# Redesigning an antibody Fv against a Bacteroidota copper chaperone

The target was a copper chaperone from Bacteroidota, a type of protein that carries copper ions to partner proteins.

Target sequence: MKTIELKIPNLKCMGCVNTVHSNLKKMDGVVNVDSNLSTKTTVVEYDENIVTPEAMVKTLGSIGYPVE

Starting Fv: VH: EVQLVESGGGLVKPGGSLRLSCAASGFTFDKTVMSWVRQTPEKRLEWVATIEPKGKYKYFPDSVQGRFTISRDNAKNSLYLQMNSLRAEDTAVYYCARWVVKGGENYLDSWGQGTTVTVSS VL: DIVMTQTPLSLSVTPGQPASISCKSSQSLLNSDGNNYLNWYLQKPGQSPQLLIYLASNRFSGVPDRFSGSGSGTDFTLKISRVEAEDVGVYYCLQLVELPYTFGGGTKVEIK

Modelled complex:
């Protein structure tokens, strides 16, 4: 299990948080997702044997929430 | 049936404090984003605070930042607003409201009946 | 902060006639996910606000089809095709695209 912090500049409201969380939680290997609108960050706990940060970044970019 | 019942309003002097409560029922409270929204005597609606389901992150406008604290007790299905350093402009009806978040959508779909806070000398 | 401007401030409508309410925002409410985060609420006399329209154009469950929402970006409209006595109250728009969340100033609708 690993944890990563993703900076997401478009994370502006609770609707944004819900969209990001829903799409990340659909990915196998994602265990936990938390977001802070004050810092515009999402912390993901994941199984590194199942899912990669690159896949998360690609998914978020495709739904309008590119990671810095 | 969703129910939200606010309590704890009253008359308070400027600089005083007040704690509002909201009793929630009819939905999974511990998985629900909750907010306080107030309505001034002029009938303007103002967002006051939002708290995420686990209570970890909380959000406020600049007008109340540092004076108000939002909290929740998920075991009791209760939401709270601690208001400190109250000012005349905080006079309003305070509503407890729930968010519905589903498939990327979010909106405030249920509001309580409100509790009145009057800040006056 | 996103400023929300509603017009008119009040409407007096003959029963059965249409009504139209405008909400304009100082910044676009079109989010990067393709949705306009604009909701409409009705506050009937003596009641708390109730949701009518979400994401600019979707009627909330139980809302009569005489209510419709339209618009995108900065210009939004709520229409009531045939006003009924139960539609009396104050209508508010709310943006949920960016903190702090902000409401329009309200439009009072009454029957003449």

The site included the loop and helix around Cys13, Met14 and Gly15, the strand and loop from Asp34 to Leu37, and the loop holding Gly64 and Tyr65. Antibody residues are marked VH or VL, and unmarked residues belong to the target. Numbering is sequential along each chain.

All structures and outcomes came from computation, and none was measured experimentally. Each design added swaps to the best one so far, called the reference, which at first was the starting Fv.

Design 1. VH Trp99Phe + VH Asn106Glu increased predicted affinity, and this design became the reference. In CDR-H3, VH Phe99 packed against Met14, whereas the tryptophan had made no stable contact. VH Glu106 traded the asparagine's Met14 contact for Cys13, stayed against Gly15 and hydrogen-bonded to its backbone. A carboxylate plausibly suits the exposed amides at the start of a helix, though neither swap was tested alone.

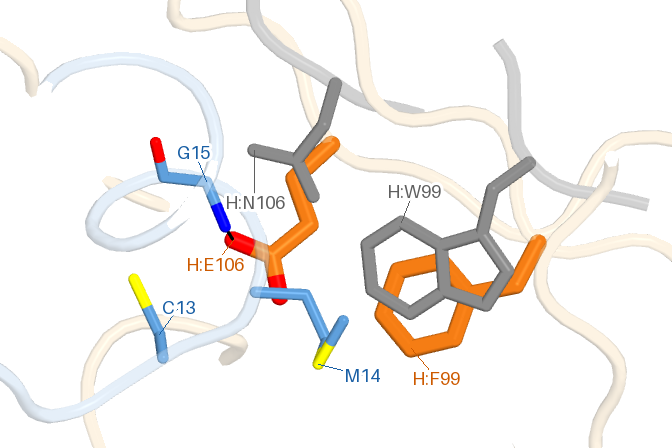
VH Asn106Glu and VH Trp99Phe are shown with old side chains in gray, new ones in orange, and target Cys13, Met14 and Gly15 in blue. In every panel, a dashed line is a polar contact in that particular model; the description keeps to bonds found in a majority of the models.

Design 2. VH Glu52Met + VH Lys56Ala + VH Glu106Ser was strongly disfavored by the calculation. VH Met52 gained contact with Met14, but the alanine removed the lysine's salt bridge to Asp34, and the short serine lost the Gly15 hydrogen bond and Cys13 packing. The lost polar contacts probably outweighed the hydrophobic gain.

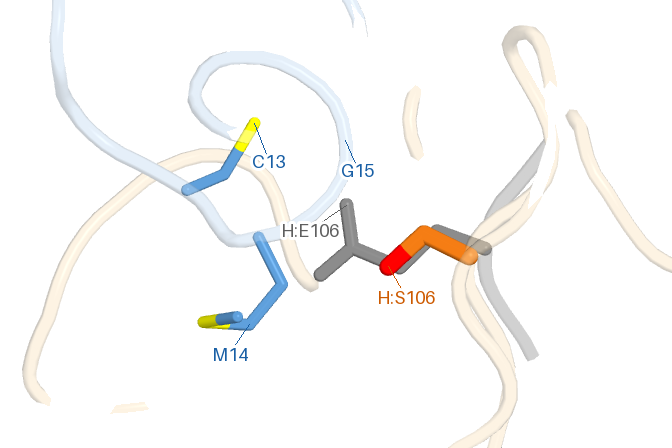
VH Glu106Ser is shown beside target Cys13, Met14 and Gly15.

Design 3. With VH Gly104His + VL Glu98His, predicted affinity decreased sharply. VH His104 found no lasting partner where glycine had grazed Asn18 and Thr19. VL His98 still lay against Lys12, but without the glutamate's complementary charge. Losing that attraction, or glycine's backbone freedom, may have been costly.

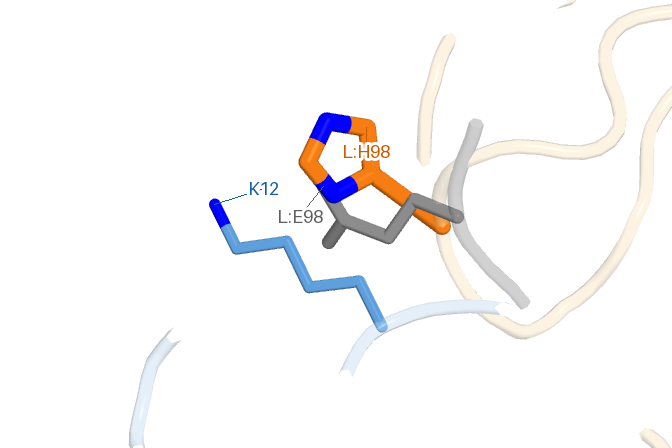
VL Glu98His is shown with target Lys12.

Design 4. VH Lys56His + VH Tyr59Leu + VL Tyr37Trp was predicted to be highly deleterious. In the reference, VH Lys56 paired with Asp34, VH Tyr59 contacted Met14 and Leu37, and VL Tyr37 rested on Cys13. The new complex could not be modelled reliably, so its contacts offered no explanation.

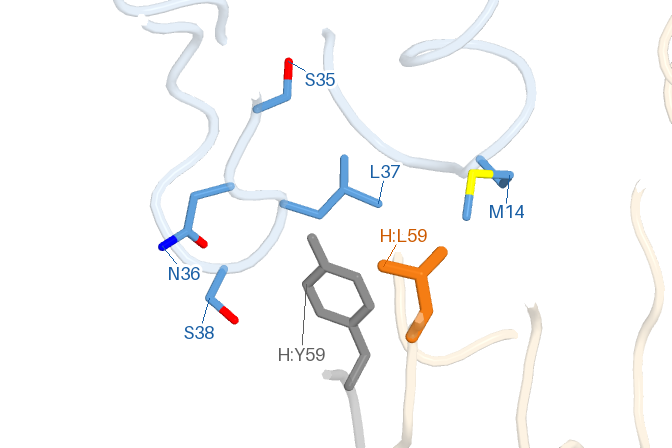
VH Tyr59Leu is shown with target Met14 and Ser35 through Ser38.

Design 5. VL Asp33Asn + VL Tyr37Val + VL Leu99Ile was favored by the calculation, and all three swaps were kept. In CDR-L1, VL Asn33 hydrogen-bonded to Thr19 and Tyr65, which the aspartate had hardly touched. An amide can donate as well as accept hydrogen bonds, which may suit these hydroxyls. VL Val37 gave up the tyrosine's Cys13 contact, while VL Ile99 retained Leu37 packing but lost a backbone hydrogen bond to Lys12.

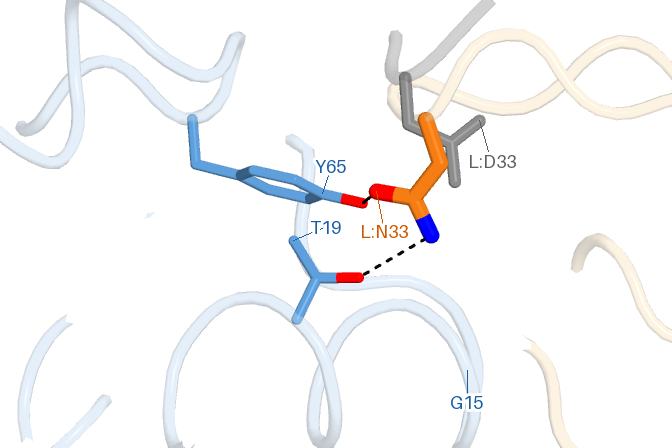
VL Asp33Asn is shown among target Gly15, Thr19 and Tyr65.

Design 6. VH Val33Leu + VH Gly104Phe + VH Glu106Ser greatly decreased predicted affinity. VH Leu33 packed against Met14 as valine had, and VH Phe104 merely brushed Thr19. VH Ser106 lost the glutamate's close contact with Gly15, again suggesting that serine was too short for this position.

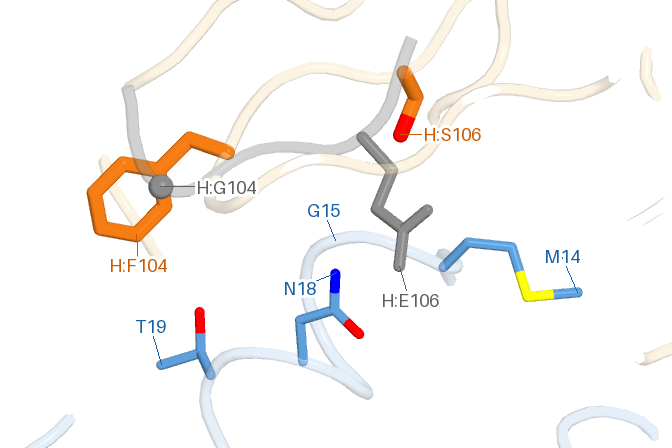
VH Glu106Ser and VH Gly104Phe are shown with target Met14, Gly15, Asn18 and Thr19.

Design 7. For VH Tyr59Ser + VH Glu105Val, the predicted effect was strongly deleterious. The tyrosine had packed against Leu37 and hydrogen-bonded to its backbone, whereas serine scarcely reached it. VH position 105 had no stable contact in either form. The Fv shifted and VL Asn33 lost its bonds to Thr19 and Tyr65, so the tyrosine may have anchored the orientation.

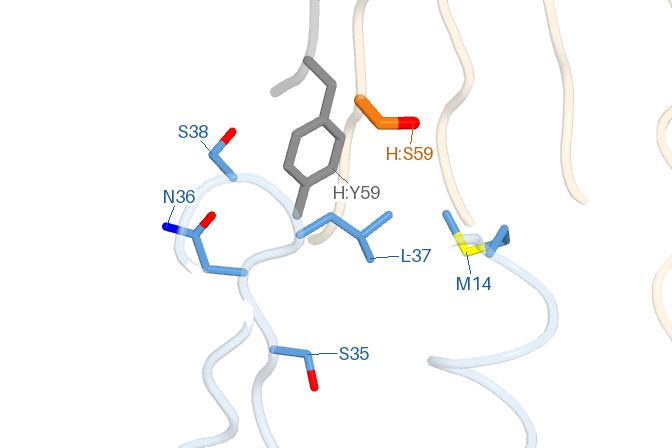
VH Tyr59Ser is shown beside target Met14 and Ser35 through Ser38.

Design 8. VH Lys58Gln + VL Asn33Gln + VL Tyr101Arg was heavily disfavored by the calculation. VL Gln33 kept an amide yet lost the hydrogen bonds to Thr19 and Tyr65, perhaps because its extra methylene misplaced that group. VH position 58 still lacked a stable contact, and VL Arg101 only skimmed Met14, like the tyrosine before it.

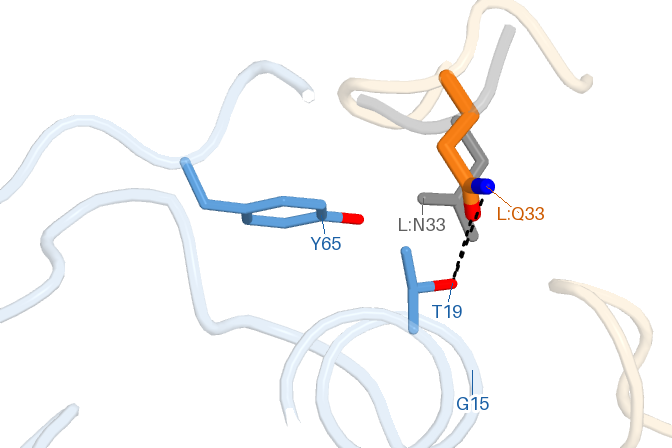
VL Asn33Gln is shown with target Gly15, Thr19 and Tyr65.

Design 9. After VH Thr50Arg + VH Val101Ile, predicted affinity fell steeply. VH Arg50 reached Met14, which threonine had not, while VH position 101 remained marginal at Asn18. Meanwhile, VH Val33 lost Met14 and VH Glu106 lost its Gly15 packing. The long, charged arginine may have crowded out better partners.

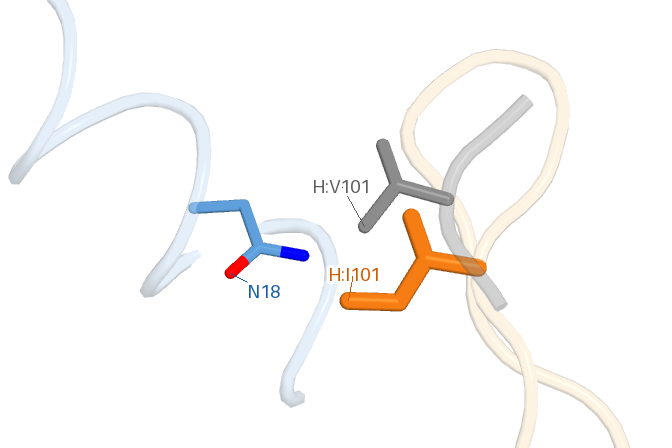
VH Val101Ile is shown near target Asn18.

Design 10. VH Tyr57Leu + VL Ser32Leu + VL Ile99Val was predicted to be very deleterious. VH Leu57 retained the tyrosine's contact with Ser35 but not Asn36. VL Leu32 lay against Gly64 and Tyr65, but could not replace the serine's hydrogen bond to Asn10. VL Val99 exchanged Leu37 packing for a backbone hydrogen bond with Lys12. Any of these losses could have contributed.

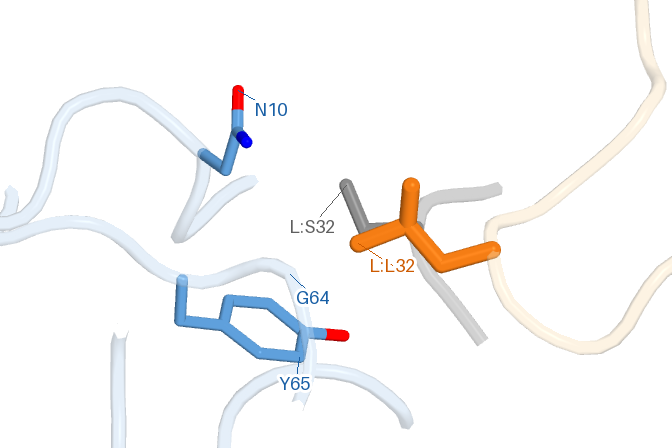
VL Ser32Leu is shown with target Asn10, Gly64 and Tyr65.

Design 11. VL Ile99Val alone decreased predicted affinity. One carbon smaller than isoleucine, valine again lost Leu37 while its backbone bonded to Lys12, suggesting that the hydrophobic contact was worth more than that bond. The decrease was smaller than in design 10, so the other swaps there probably added to the cost.

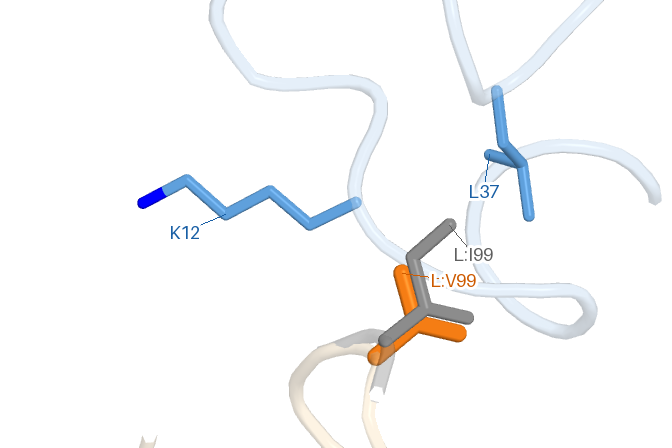
VL Ile99Val is shown with target Lys12 and Leu37.

Design 12. VH Gly103Ile was predicted to be beneficial and was carried forward. Neither residue made a stable target contact. Nearby, VH Val101 gained a backbone hydrogen bond to Asn18, although VH Glu106 lost Gly15 packing and VH Lys54 lost a salt bridge to Asp34. Isoleucine may have restrained CDR-H3 in a useful shape, but the contacts alone did not explain the gain.

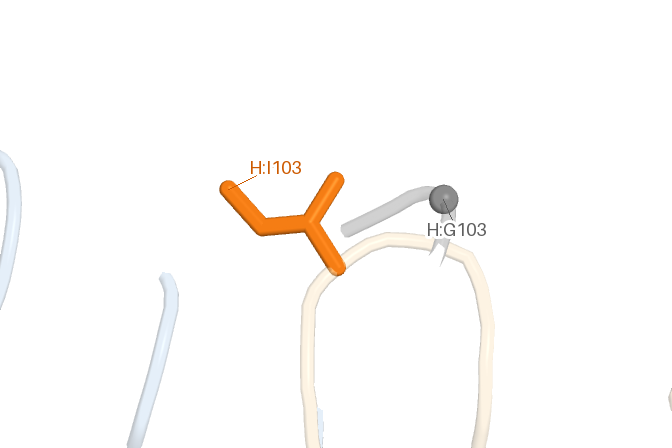
VH Gly103Ile is shown with no target residue close enough to draw.

Design 13. With VH Tyr57His + VL Val97Gln + VL Tyr101Phe, predicted affinity increased, giving a new reference. VH His57 preserved packing against Ser35 and Asn36 and added hydrogen bonds to Asp34 and the Ser35 backbone. VL position 97 stayed peripheral to Lys12 and Cys13, and VL Phe101 lost the tyrosine's faint contacts. The compact, polar histidine ring was the likeliest contributor, though it was not isolated. The gain came despite VH Glu52 now lying near the like-charged Asp34.

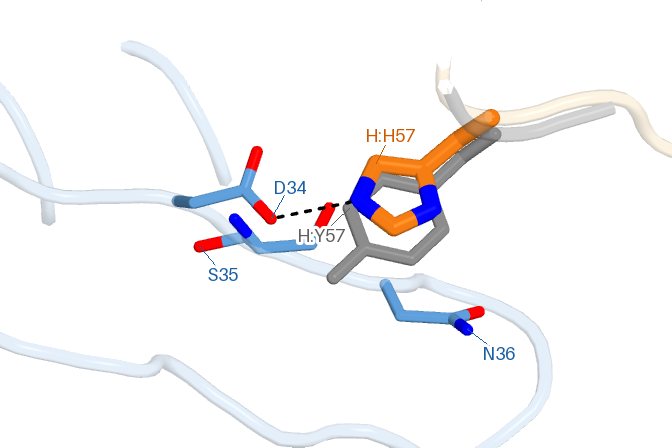
VH Tyr57His is shown beside target Asp34, Ser35 and Asn36.

Design 14. VH Phe99Gln + VL Asn31Glu + VL Ser32Thr produced a large decrease in predicted affinity. VH Gln99 hardly touched Met14, and VL Glu31 loosened the asparagine's contact with Cys13. VL Thr32 only grazed Ile63, losing the serine's hydrogen bonds to Asn10 and the Gly64 backbone. Neighboring VL Asn33 also released Thr19, suggesting a wider disturbance of CDR-L1.

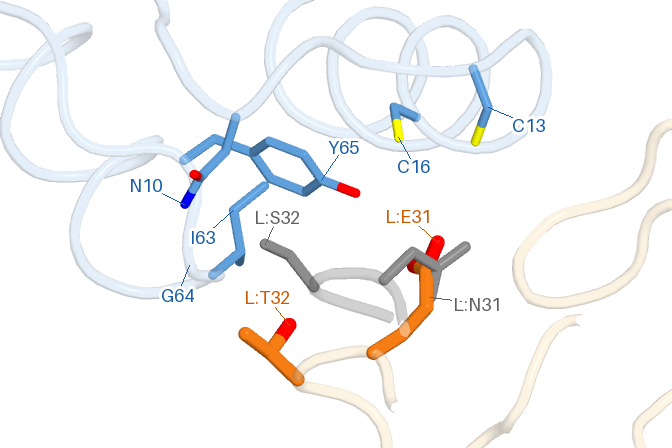
VL Ser32Thr and VL Asn31Glu are shown with target Asn10, Cys13, Cys16 and Ile63 through Tyr65.

Design 15. VH His57Tyr + VL Asn31His + VL Glu98Ser was strongly disfavored by the calculation. The restored tyrosine covered Asp34 through Asn36 without the histidine's hydrogen bonds. VL His31 exchanged Cys13 packing for a bond to Tyr65, while VL Ser32 lost its bonds to Asn10 and Gly64. VL Ser98 gave up the glutamate's salt bridge to Lys40 and most of its Lys12 contact, consistent with these lysines preferring an acidic partner.

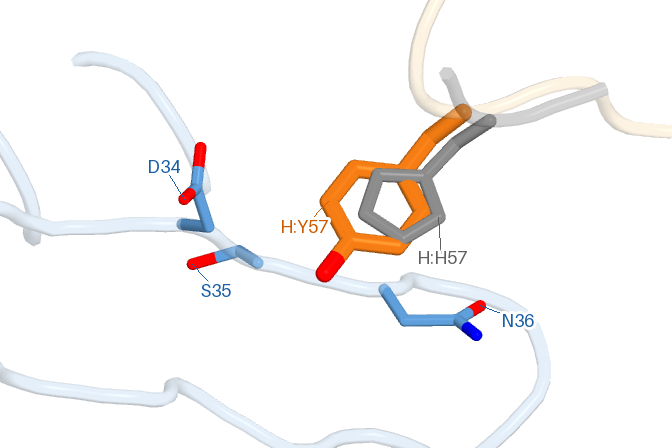
VH His57Tyr is shown with target Asp34, Ser35 and Asn36.

Design 16. VH His57Tyr + VH Glu106Asn + VL Ser32Gln was predicted to be severely deleterious. Tyrosine again lacked the bonds to Asp34 and Ser35, and VH Asn106 lost the glutamate's bonds to the Met14 and Gly15 backbone. VL Gln32 touched Asn10 and Tyr65 but made neither of the serine's hydrogen bonds. The remaining packing apparently could not replace these polar contacts.

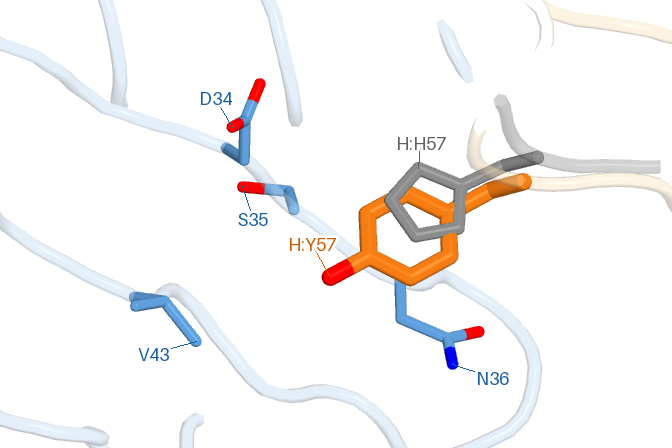
VH His57Tyr is shown with target Asp34, Ser35, Asn36 and Val43.

Design 13 was the best overall, with predicted affinity far above that of the starting Fv. It carried VH Tyr57His + VH Trp99Phe + VH Gly103Ile + VH Asn106Glu + VL Asp33Asn + VL Tyr37Val + VL Val97Gln + VL Leu99Ile + VL Tyr101Phe.

Final Fv: VH: EVQLVESGGGLVKPGGSLRLSCAASGFTFDKTVMSWVRQTPEKRLEWVATIEPKGKHKYFPDSVQGRFTISRDNAKNSLYLQMNSLRAEDTAVYYCARFVVKIGEEYLDSWGQGTTVTVSS VL: DIVMTQTPLSLSVTPGQPASISCKSSQSLLNSNGNNVLNWYLQKPGQSPQLLIYLASNRFSGVPDRFSGSGSGTDFTLKISRVEAEDVGVYYCLQLQEIPFTFGGGTKVEIK

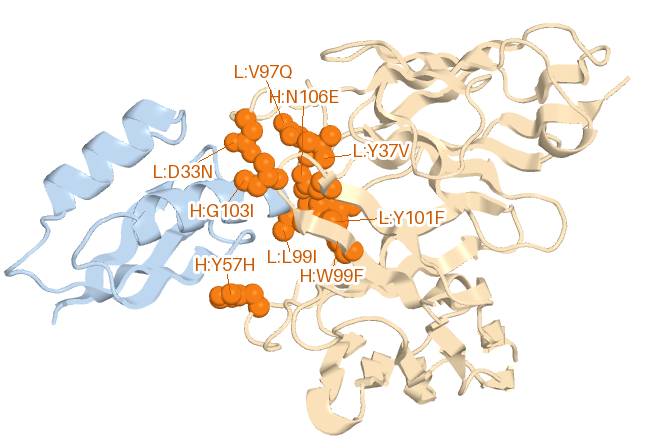
The final complex is shown with the target in pale blue, the Fv in pale orange, and side chains that differ from the start as orange spheres.

Against this target, the predictions favored hydrophobic cover for two residues: VH Val33, VH Phe99 and VH Val101 around Met14, and VH Tyr59 and VL Ile99 against Leu37. They also favored isoleucine over glycine at VH position 103, away from direct contact.

Around those patches, the predictions favored polar side chains of the appropriate length. VH Glu106 met the backbone at the helix start, VH Lys56 and VH His57 engaged Asp34, and VL Glu98 faced Lys12 and Lys40. The small polar residues VL Asn31, VL Ser32 and VL Asn33 together fitted Asn10, Cys13, Thr19, Gly64 and Tyr65.

The calculation disfavored designs that shortened VH Tyr59, VH Glu106 or VL Ile99, enlarged those CDR-L1 residues, removed the charge of VH Lys56 or VL Glu98, or put bulky side chains at VH positions 50 or 104. Only VL Ile99Val and VH Gly103Ile were tested singly, so the other preferences remained inferences from combined swaps.